Substitutions in an antibody Fv against ferredoxin

The target was a bacterial ferredoxin with the sequence: MGGGLSTKRKEFFKEVSPIFKVAIDLDKCEGCGECTESCPADILEMQDGKAAVTDPEECLGCETCVSVCPTGAITVEES

The starting Fv, numbered sequentially along each of VH and VL, was: VH: QVQLQQSGPELVRPGVSVKISCKGSGYTFTKKKLHWVKQSHAKSLEWIGVFLPKSGSANYNQKFKGRATMTVDKSSSTAYMELARLTSEDSAIYYCARAVFLEGHGSLRYYWGQGTSVTVSS VL: DIVLTQSPASLAVSLGQRATISCRASESVSAKPHNFLNWFQQKPGQPPKLLISAASHLESGVPARFIGSGSGTDFSLNIHPVEEDDTAMYFCQQQIRKPRTFGGGTKLEIK

Structure prediction before any mutation:
Amino acid sequence: MGGGLSTKRKEFFKEVSPIFKVAIDLDKCEGCGECTESCPADILEMQDGKAAVTDPEECLGCETCVSVCPTGAITVEES
Amino acid sequence: QVQLQQSGPELVRPGVSVKISCKGSGYTFTKKKLHWVKQSHAKSLEWIGVFLPKSGSANYNQKFKGRATMTVDKSSSTAYMELARLTSEDSAIYYCARAVFLEGHGSLRYYWGQGTSVTVSS
Amino acid sequence: DIVLTQSPASLAVSLGQRATISCRASESVSAKPHNFLNWFQQKPGQPPKLLISAASHLESGVPARFIGSGSGTDFSLNIHPVEEDDTAMYFCQQQIRKPRTFGGGTKLEIK
Repeated sequence: MGGGLSTKRKEFFKEVSPIFKVAIDLDKCEGCGECTESCPADILEMQDGKAAVTDPEECLGCETCVSVCPTGAITVEES
Repeated sequence: QVQLQQSGPELVRPGVSVKISCKGSGYTFTKKKLHWVKQSHAKSLEWIGVFLPKSGSANYNQKFKGRATMTVDKSSSTAYMELARLTSEDSAIYYCARAVFLEGHGSLRYYWGQGTSVTVSS
Repeated sequence: DIVLTQSPASLAVSLGQRATISCRASESVSAKPHNFLNWFQQKPGQPPKLLISAASHLESGVPARFIGSGSGTDFSLNIHPVEEDDTAMYFCQQQIRKPRTFGGGTKLEIK
């Protein structure tokens, strides 16, 4: 009786989770770094003075990064 | 199968550094985010920071910035946290912890190492 | 930094009764629709173990008698019925903002 077939990485979680697309408008980004301090999944980093998305598949859709961006450079859309 | 095995206990004098290792199993260990946490003798927990494998850098709690250094050796699947200029207040148990987000809803799984005891003798 | 205040610091509860642990945050730890508040259990000599994520999401293998609730700044962990195996320290932790911070802990003892 093993629950090991699906308990570890249940397709359940994967199949019901929405997918989010995070985009950063580099023309609007002024490099303040606030979004990198407020991402619960740690998927935003500073690269070459601008914010960048490193692990887009891990985005939670919480939009904290949108809220803290002073220039409106970040969008999060459900795909 | 997530296993995090940390280096053994350390007894050190004030003013020196300690370097704690955290070895993972599985070939993807060095591609995942890794947290380090301090637990003092009073049982309080403090987040030291997170190592970000994509950039190879770390985000530090300001309290530890300049004293803590997080690195990874990909060839040995081993992460390190070095803490410099130790005082008696640094005597604690130090943990590495792997955080893996389940998609959606902010759900999280944490897998912890067994802890490394550091004692700074005065 | 977001300060998490747990109460009580310790409590003793009889087998089969209810234990309630509170965690109050100095700022909201919620962002639609998520509550970035976790609960950990730590037994003597062991690392912490995640019980509940996202305020109320029960981790695999954790008994249903552990119930997390709350939003914004006010959260609770309820354990009912309390069993002997529940003797441990309990910590809340927020992850909405860096640095990640923990509550001061609550020691639960079974009378």

None of these antibodies was made or assayed, and all structures and binding effects are computed predictions.

The first mutant, VL F36I, left predicted binding essentially unchanged. In CDR-L1, the phenylalanine had rested against target P40, L60 and C62, whereas the smaller isoleucine reached only P40. The Fv shifted, bringing VL A31 against target C62 and adding hydrogen bonds from VH K33 and F101, which may have offset the loss. The starting design remained the parent sequence.

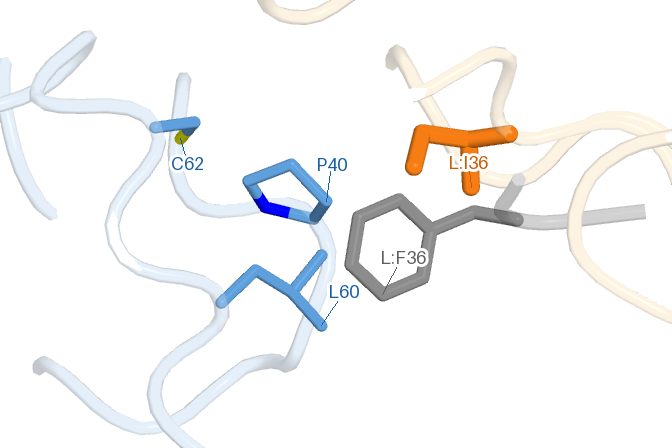
VL F36I is shown with the old side chain in gray, the new one in orange, and target P40, L60 and C62 in blue. Dashes in these pictures mark polar contacts in a single prediction; the discussion ignores those that don't recur across predictions.

VL F36M was predicted to bind worse and was discarded. The mutant could not be placed reliably on the target, so its contacts offered no explanation. Flexible methionine may have suited the surface around target P40 less well than the more constrained phenylalanine or isoleucine.

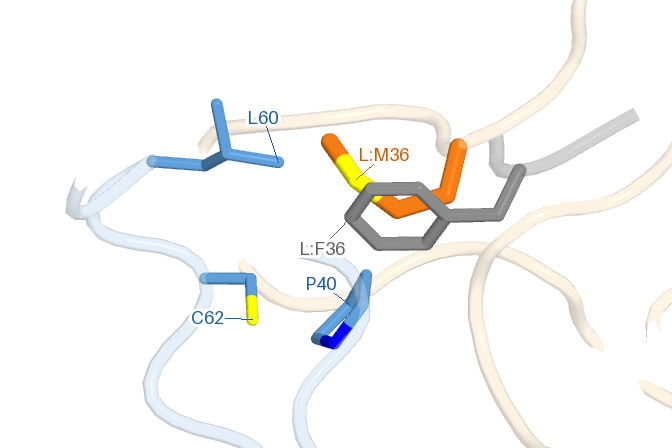
VL F36M is shown beside target P40, L60 and C62.

VL Q95F, in CDR-L3, was computed to be about neutral. Glutamine had only grazed target P40, and the phenyl ring settled against it. Although aromatic rings often pair well with proline, the closer fit brought no clear advantage, and the parent sequence was kept.

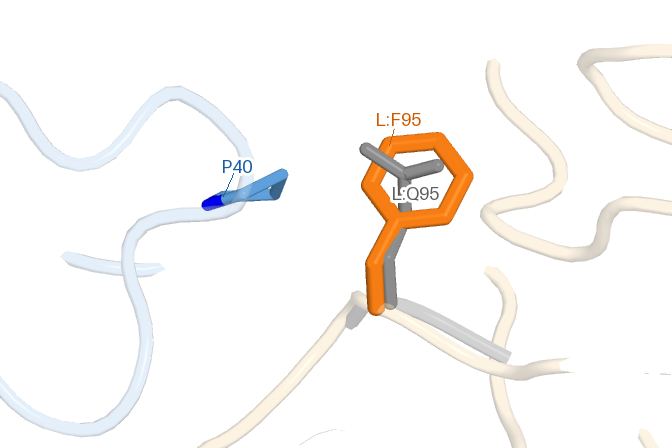
VL Q95F is shown next to target P40.

With VL H57N, predicted binding was improved. Neither residue at this CDR-L2 position made a lasting contact with the target. Elsewhere, VH V100 came to lie against target E58, and the backbone of VH F101 formed a hydrogen bond to the same glutamate. The effect was presumably indirect, by a route the contacts did not reveal. This mutant became the parent sequence.

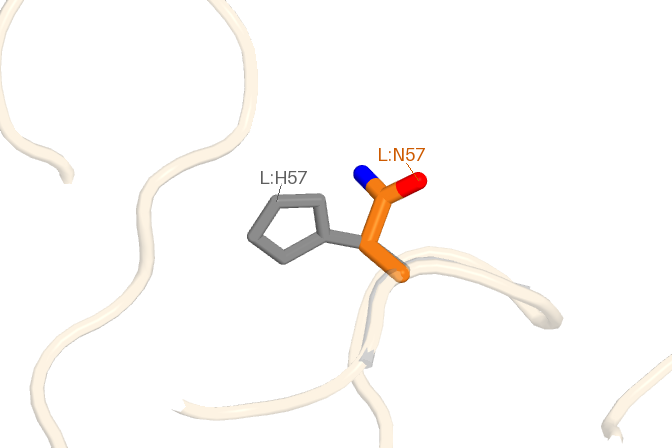
VL H57N is shown with the old binder laid onto the new pose and no target residue near enough to draw.

The combination of VH E103L, VL K32Q and VL Q95S was computed to be strongly unfavorable. VL Q95 had been hydrogen-bonded to the backbone of target P40 in the parent sequence, and the shorter serine lost that bond. VH 103 stayed on the fringe of target E57, while VL Q32 merely brushed target C62. The Fv moved, giving up the recently gained contacts with target E58 and that of VL H34 with target L60. No single substitution could be blamed, and none was kept.

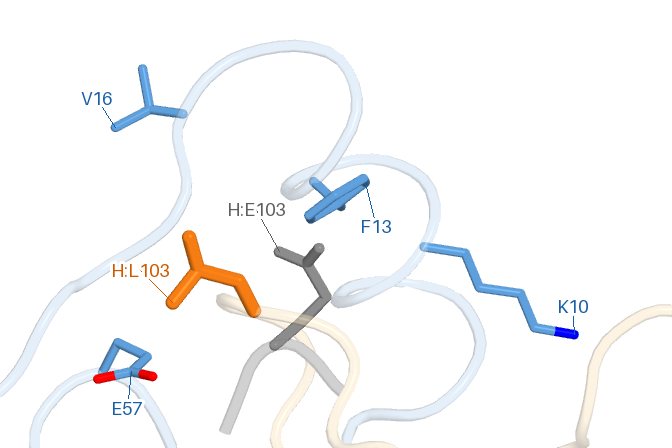
VH E103L is shown with target K10, F13, V16 and E57.

For VH L52Y, in CDR-H2, the predicted effect was positive. Leucine had scarcely reached target D42 and E45. Tyrosine lay against both, as well as target T54, and hydrogen-bonded to the D42 backbone, suggesting that a broad ring with a polar tip suited this acidic surface. VH K54 lost its packing against target T54, but VH K32 gained a salt bridge to target E57, and VH S57 and N59 gained hydrogen bonds to target E45 and E37, respectively. The substitution was carried forward.

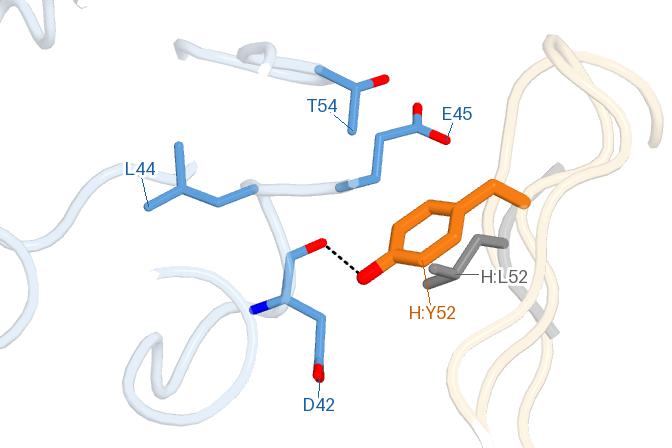
VH L52Y is shown among target D42, L44, E45 and T54.

A mutant carrying VH F101P, VL Q95L and VL R100Y was predicted to bind far worse and was rejected. In the parent sequence, VH F101 in CDR-H3 had covered target A41, E58 and L60. Both VL residues had hydrogen-bonded to the target backbone around P40, and VL R100 had paired with target D42. The mutant gave no dependable model of the complex, so the costs of losing the ring, the amide and the charge could not be separated.

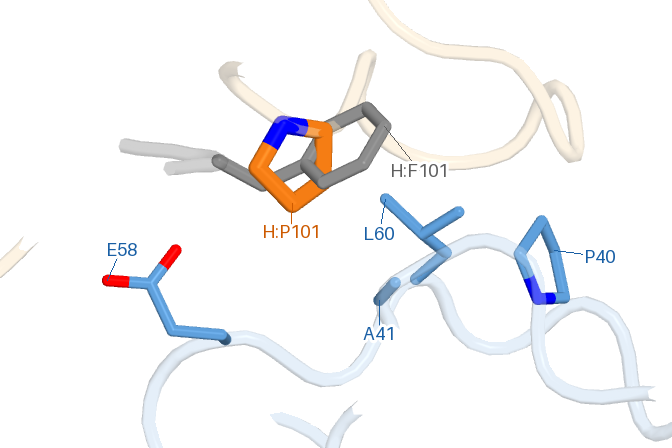
VH F101P is shown with target P40, A41, E58 and L60.

VH H35F, in CDR-H1, reduced predicted binding. Histidine had made only glancing contact with target D42, and phenylalanine made no persistent contact at all. So small a difference did not explain the result, although a polar residue may have been better accommodated near the aspartate. Histidine was retained.

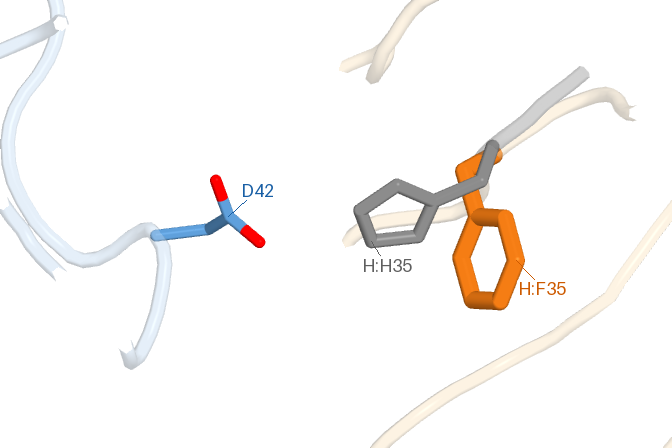
VH H35F is shown near target D42.

Predicted binding was about the same after VL R97H. The CDR-L3 arginine had skimmed target E37 and S38, whereas histidine sat against S38 and formed a hydrogen bond with it. That gain may have been balanced by the loss of a positive charge near an acidic surface. The parent sequence stayed as it was.

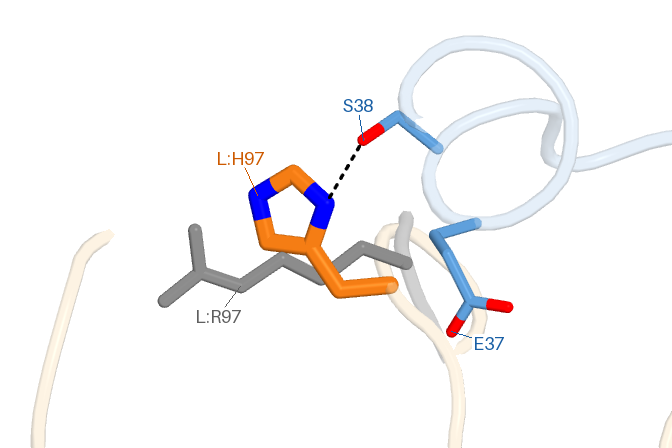
VL R97H is shown beside target E37 and S38.

Together, VH Y52F, S57F and N59G had a negative predicted effect and were dropped. Each removed a hydrogen bond from CDR-H2: VH 52 to the backbone of target D42, VH 57 to target E45, and VH 59 to target E37. VH F52 still lay against target D42 and T54, and VH F57 met target E45 and M46, but this packing apparently could not replace the polar contacts as a group.

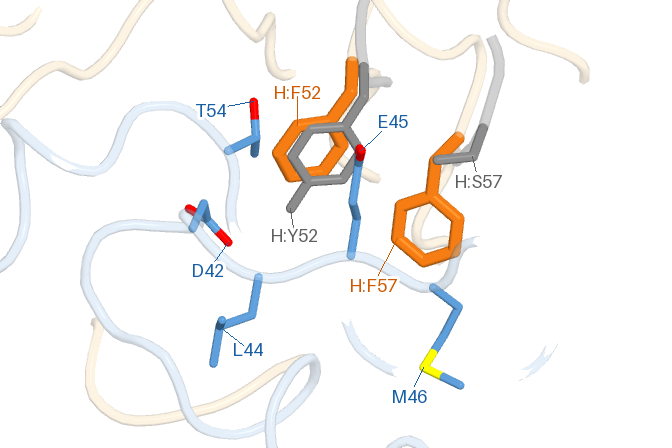
VH Y52F and S57F are shown with target D42, L44, E45, M46 and T54.

VH F101L greatly reduced predicted binding. Leucine preserved the contacts with target E58 and L60, but it no longer reached target A41, and the hydrogen bond from its own backbone to E58 disappeared. A new salt bridge between VH K32 and target E58 did not compensate. The site therefore seemed to need the size and flat shape of a ring as well as hydrophobicity, and phenylalanine stayed.

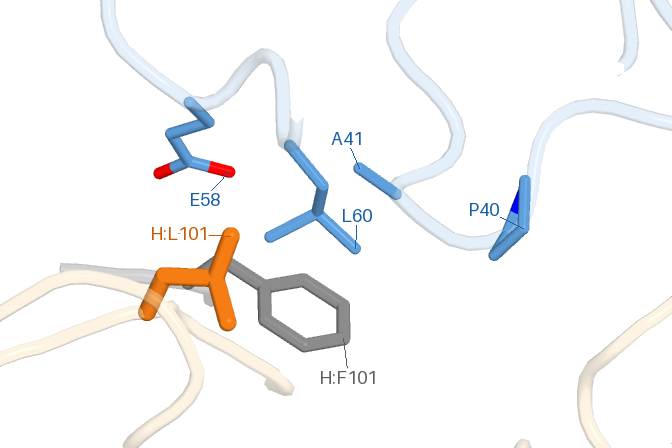
VH F101L is shown against target P40, A41, E58 and L60.

The computed effect of VH S57K was roughly neutral. Serine had hydrogen-bonded to target E45, but lysine found no stable partner despite its complementary charge, and VH Y52 lost contact with target T54. The serine bond thus appeared dispensable, unless general attraction to the acidic target had masked its loss. The substitution was not adopted.

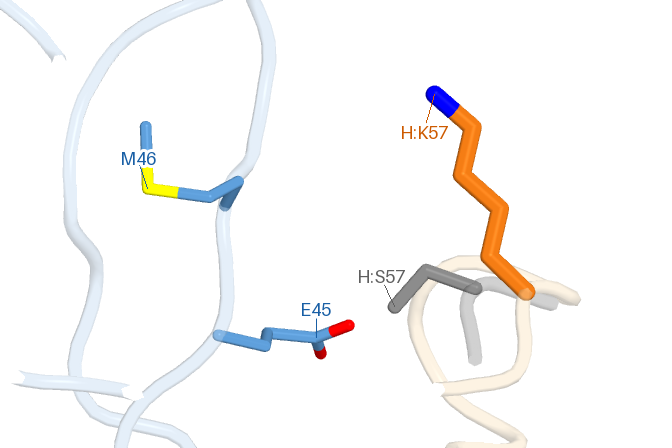
VH S57K is shown near target E45 and M46.

The mutant combining VH F101Y, VL H34F and VL Q95H was predicted to bind better. VH Y101 kept the contacts with target A41, E58 and L60, including the backbone hydrogen bond. VL F34 spanned target L60 and C62, where histidine had met only L60. VL H95 preserved the bond to the backbone of target P40 while adding ring contact with the proline. Extending the packing without sacrificing hydrogen bonds was a plausible cause, although no substitution could be credited alone. All three entered the parent sequence.

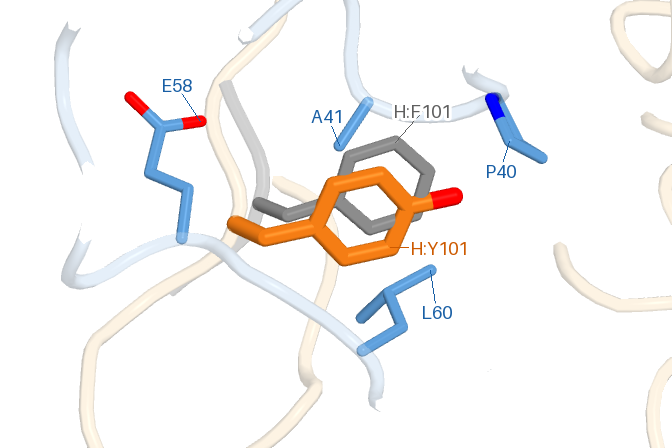
VH F101Y is shown with target P40, A41, E58 and L60.

VH Y52R, made with the reversions VH Y101F and VL H95Q, was computed to be unfavorable. Arginine hydrogen-bonded to the backbone of target D42 and L44 and stayed against E45, but lacked the tyrosine's packing against D42 and T54. The reversions loosened contact with target E58 and P40, respectively. VH K33 replaced VH K54 in a salt bridge to target D55, and VH V50 and S57 gained some packing. Lost ring contacts may have outweighed these gains, and the mutant was set aside.

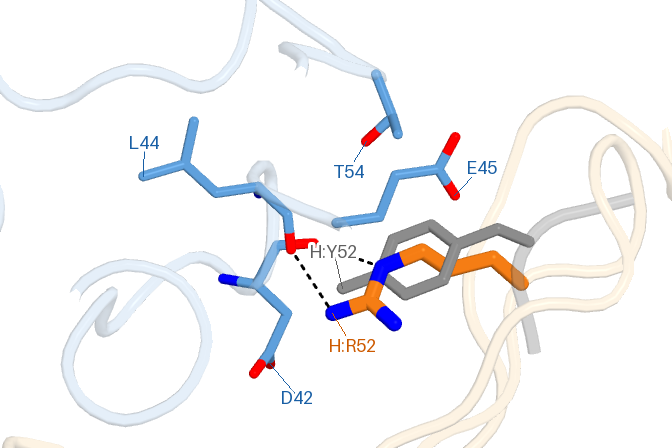
VH Y52R is shown among target D42, L44, E45 and T54.

VL R100N made little difference to predicted binding. Arginine had formed a salt bridge with target D42 and a hydrogen bond to the backbone of target C39, and the shorter asparagine did neither. VL K98 took over the bond to C39, which may explain why the loss was tolerated. The parent sequence kept its arginine.

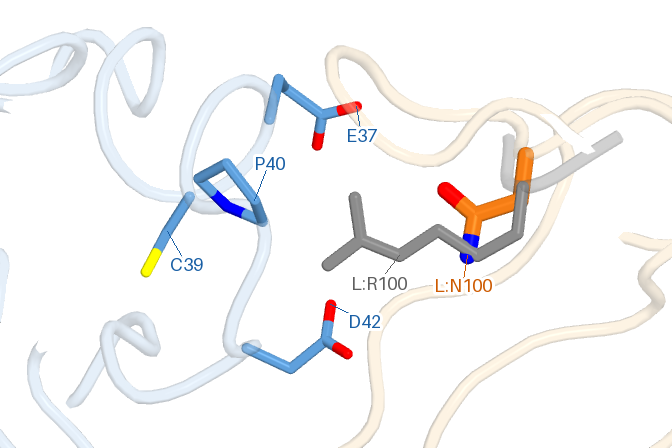
VL R100N is shown with target E37, C39, P40 and D42.

With VH V100R, Y101I and H105L, all in CDR-H3, the predicted effect was strongly negative. Arginine hardly engaged target E58, against which valine had rested. Isoleucine still touched E58 but lost the backbone hydrogen bond to it, along with target A41 and L60. Leucine exchanged a backbone hydrogen bond to target S17 for faint contacts with target F12, E15 and V16. The Fv also shifted, loosening VH Y52 from target D42 and VH E103 from target E57. The result was consistent with a need for a ring at VH 101, without isolating it, and the mutant was rejected.

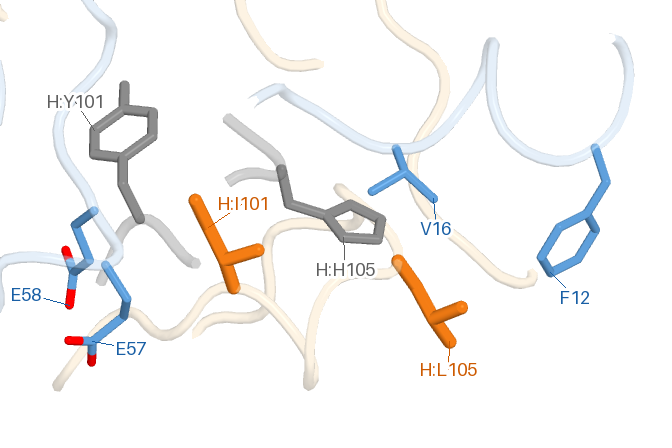
VH Y101I and H105L are shown with target F12, V16, E57 and E58, with the old binder laid onto the new pose.

The best design carried VH L52Y and F101Y with VL H34F, H57N and Q95H. It had a confidently modelled interface and was predicted to bind far better than the starting Fv. Its sequence was: VH: QVQLQQSGPELVRPGVSVKISCKGSGYTFTKKKLHWVKQSHAKSLEWIGVFYPKSGSANYNQKFKGRATMTVDKSSSTAYMELARLTSEDSAIYYCARAVYLEGHGSLRYYWGQGTSVTVSS VL: DIVLTQSPASLAVSLGQRATISCRASESVSAKPFNFLNWFQQKPGQPPKLLISAASNLESGVPARFIGSGSGTDFSLNIHPVEEDDTAMYFCQQHIRKPRTFGGGTKLEIK

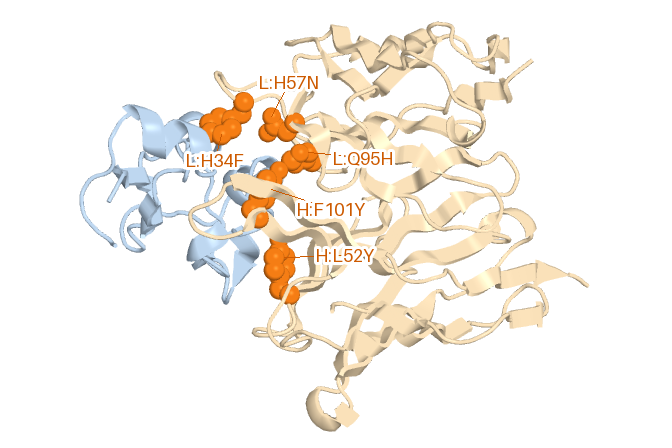
The whole final complex is shown with the target in pale blue, the binder in pale orange and the side chains that differ from the start as orange spheres.

Against this ferredoxin, the predictions favored aromatic side chains surrounded by polar and basic ones. The clearest preferences were phenylalanine or tyrosine at VH 101, over target A41, E58 and L60, and tyrosine at VH 52, against target D42, E45 and T54. The nonpolar patch of target P40, L60 and C62 was well served by VL F34, F36 and H95, although F34 and H95 were favored only in a combination and isoleucine was tolerated at VL 36. Asparagine was preferred to histidine at VL 57, outside the contact surface.

Around the rings, the favored model paired VH K32, K33 and K54 and VL K98 and R100 with target D42, D55, E57 and E58, and set small polar CDR-H2 residues against target E37 and E45. Some of these contacts were replaceable, as at VH 57 and VL 100. The predictions argued against a nonaromatic residue at VH 101, methionine at VL 36, phenylalanine at VH 35, and stripping several hydrogen-bonding groups from CDR-H2 at once.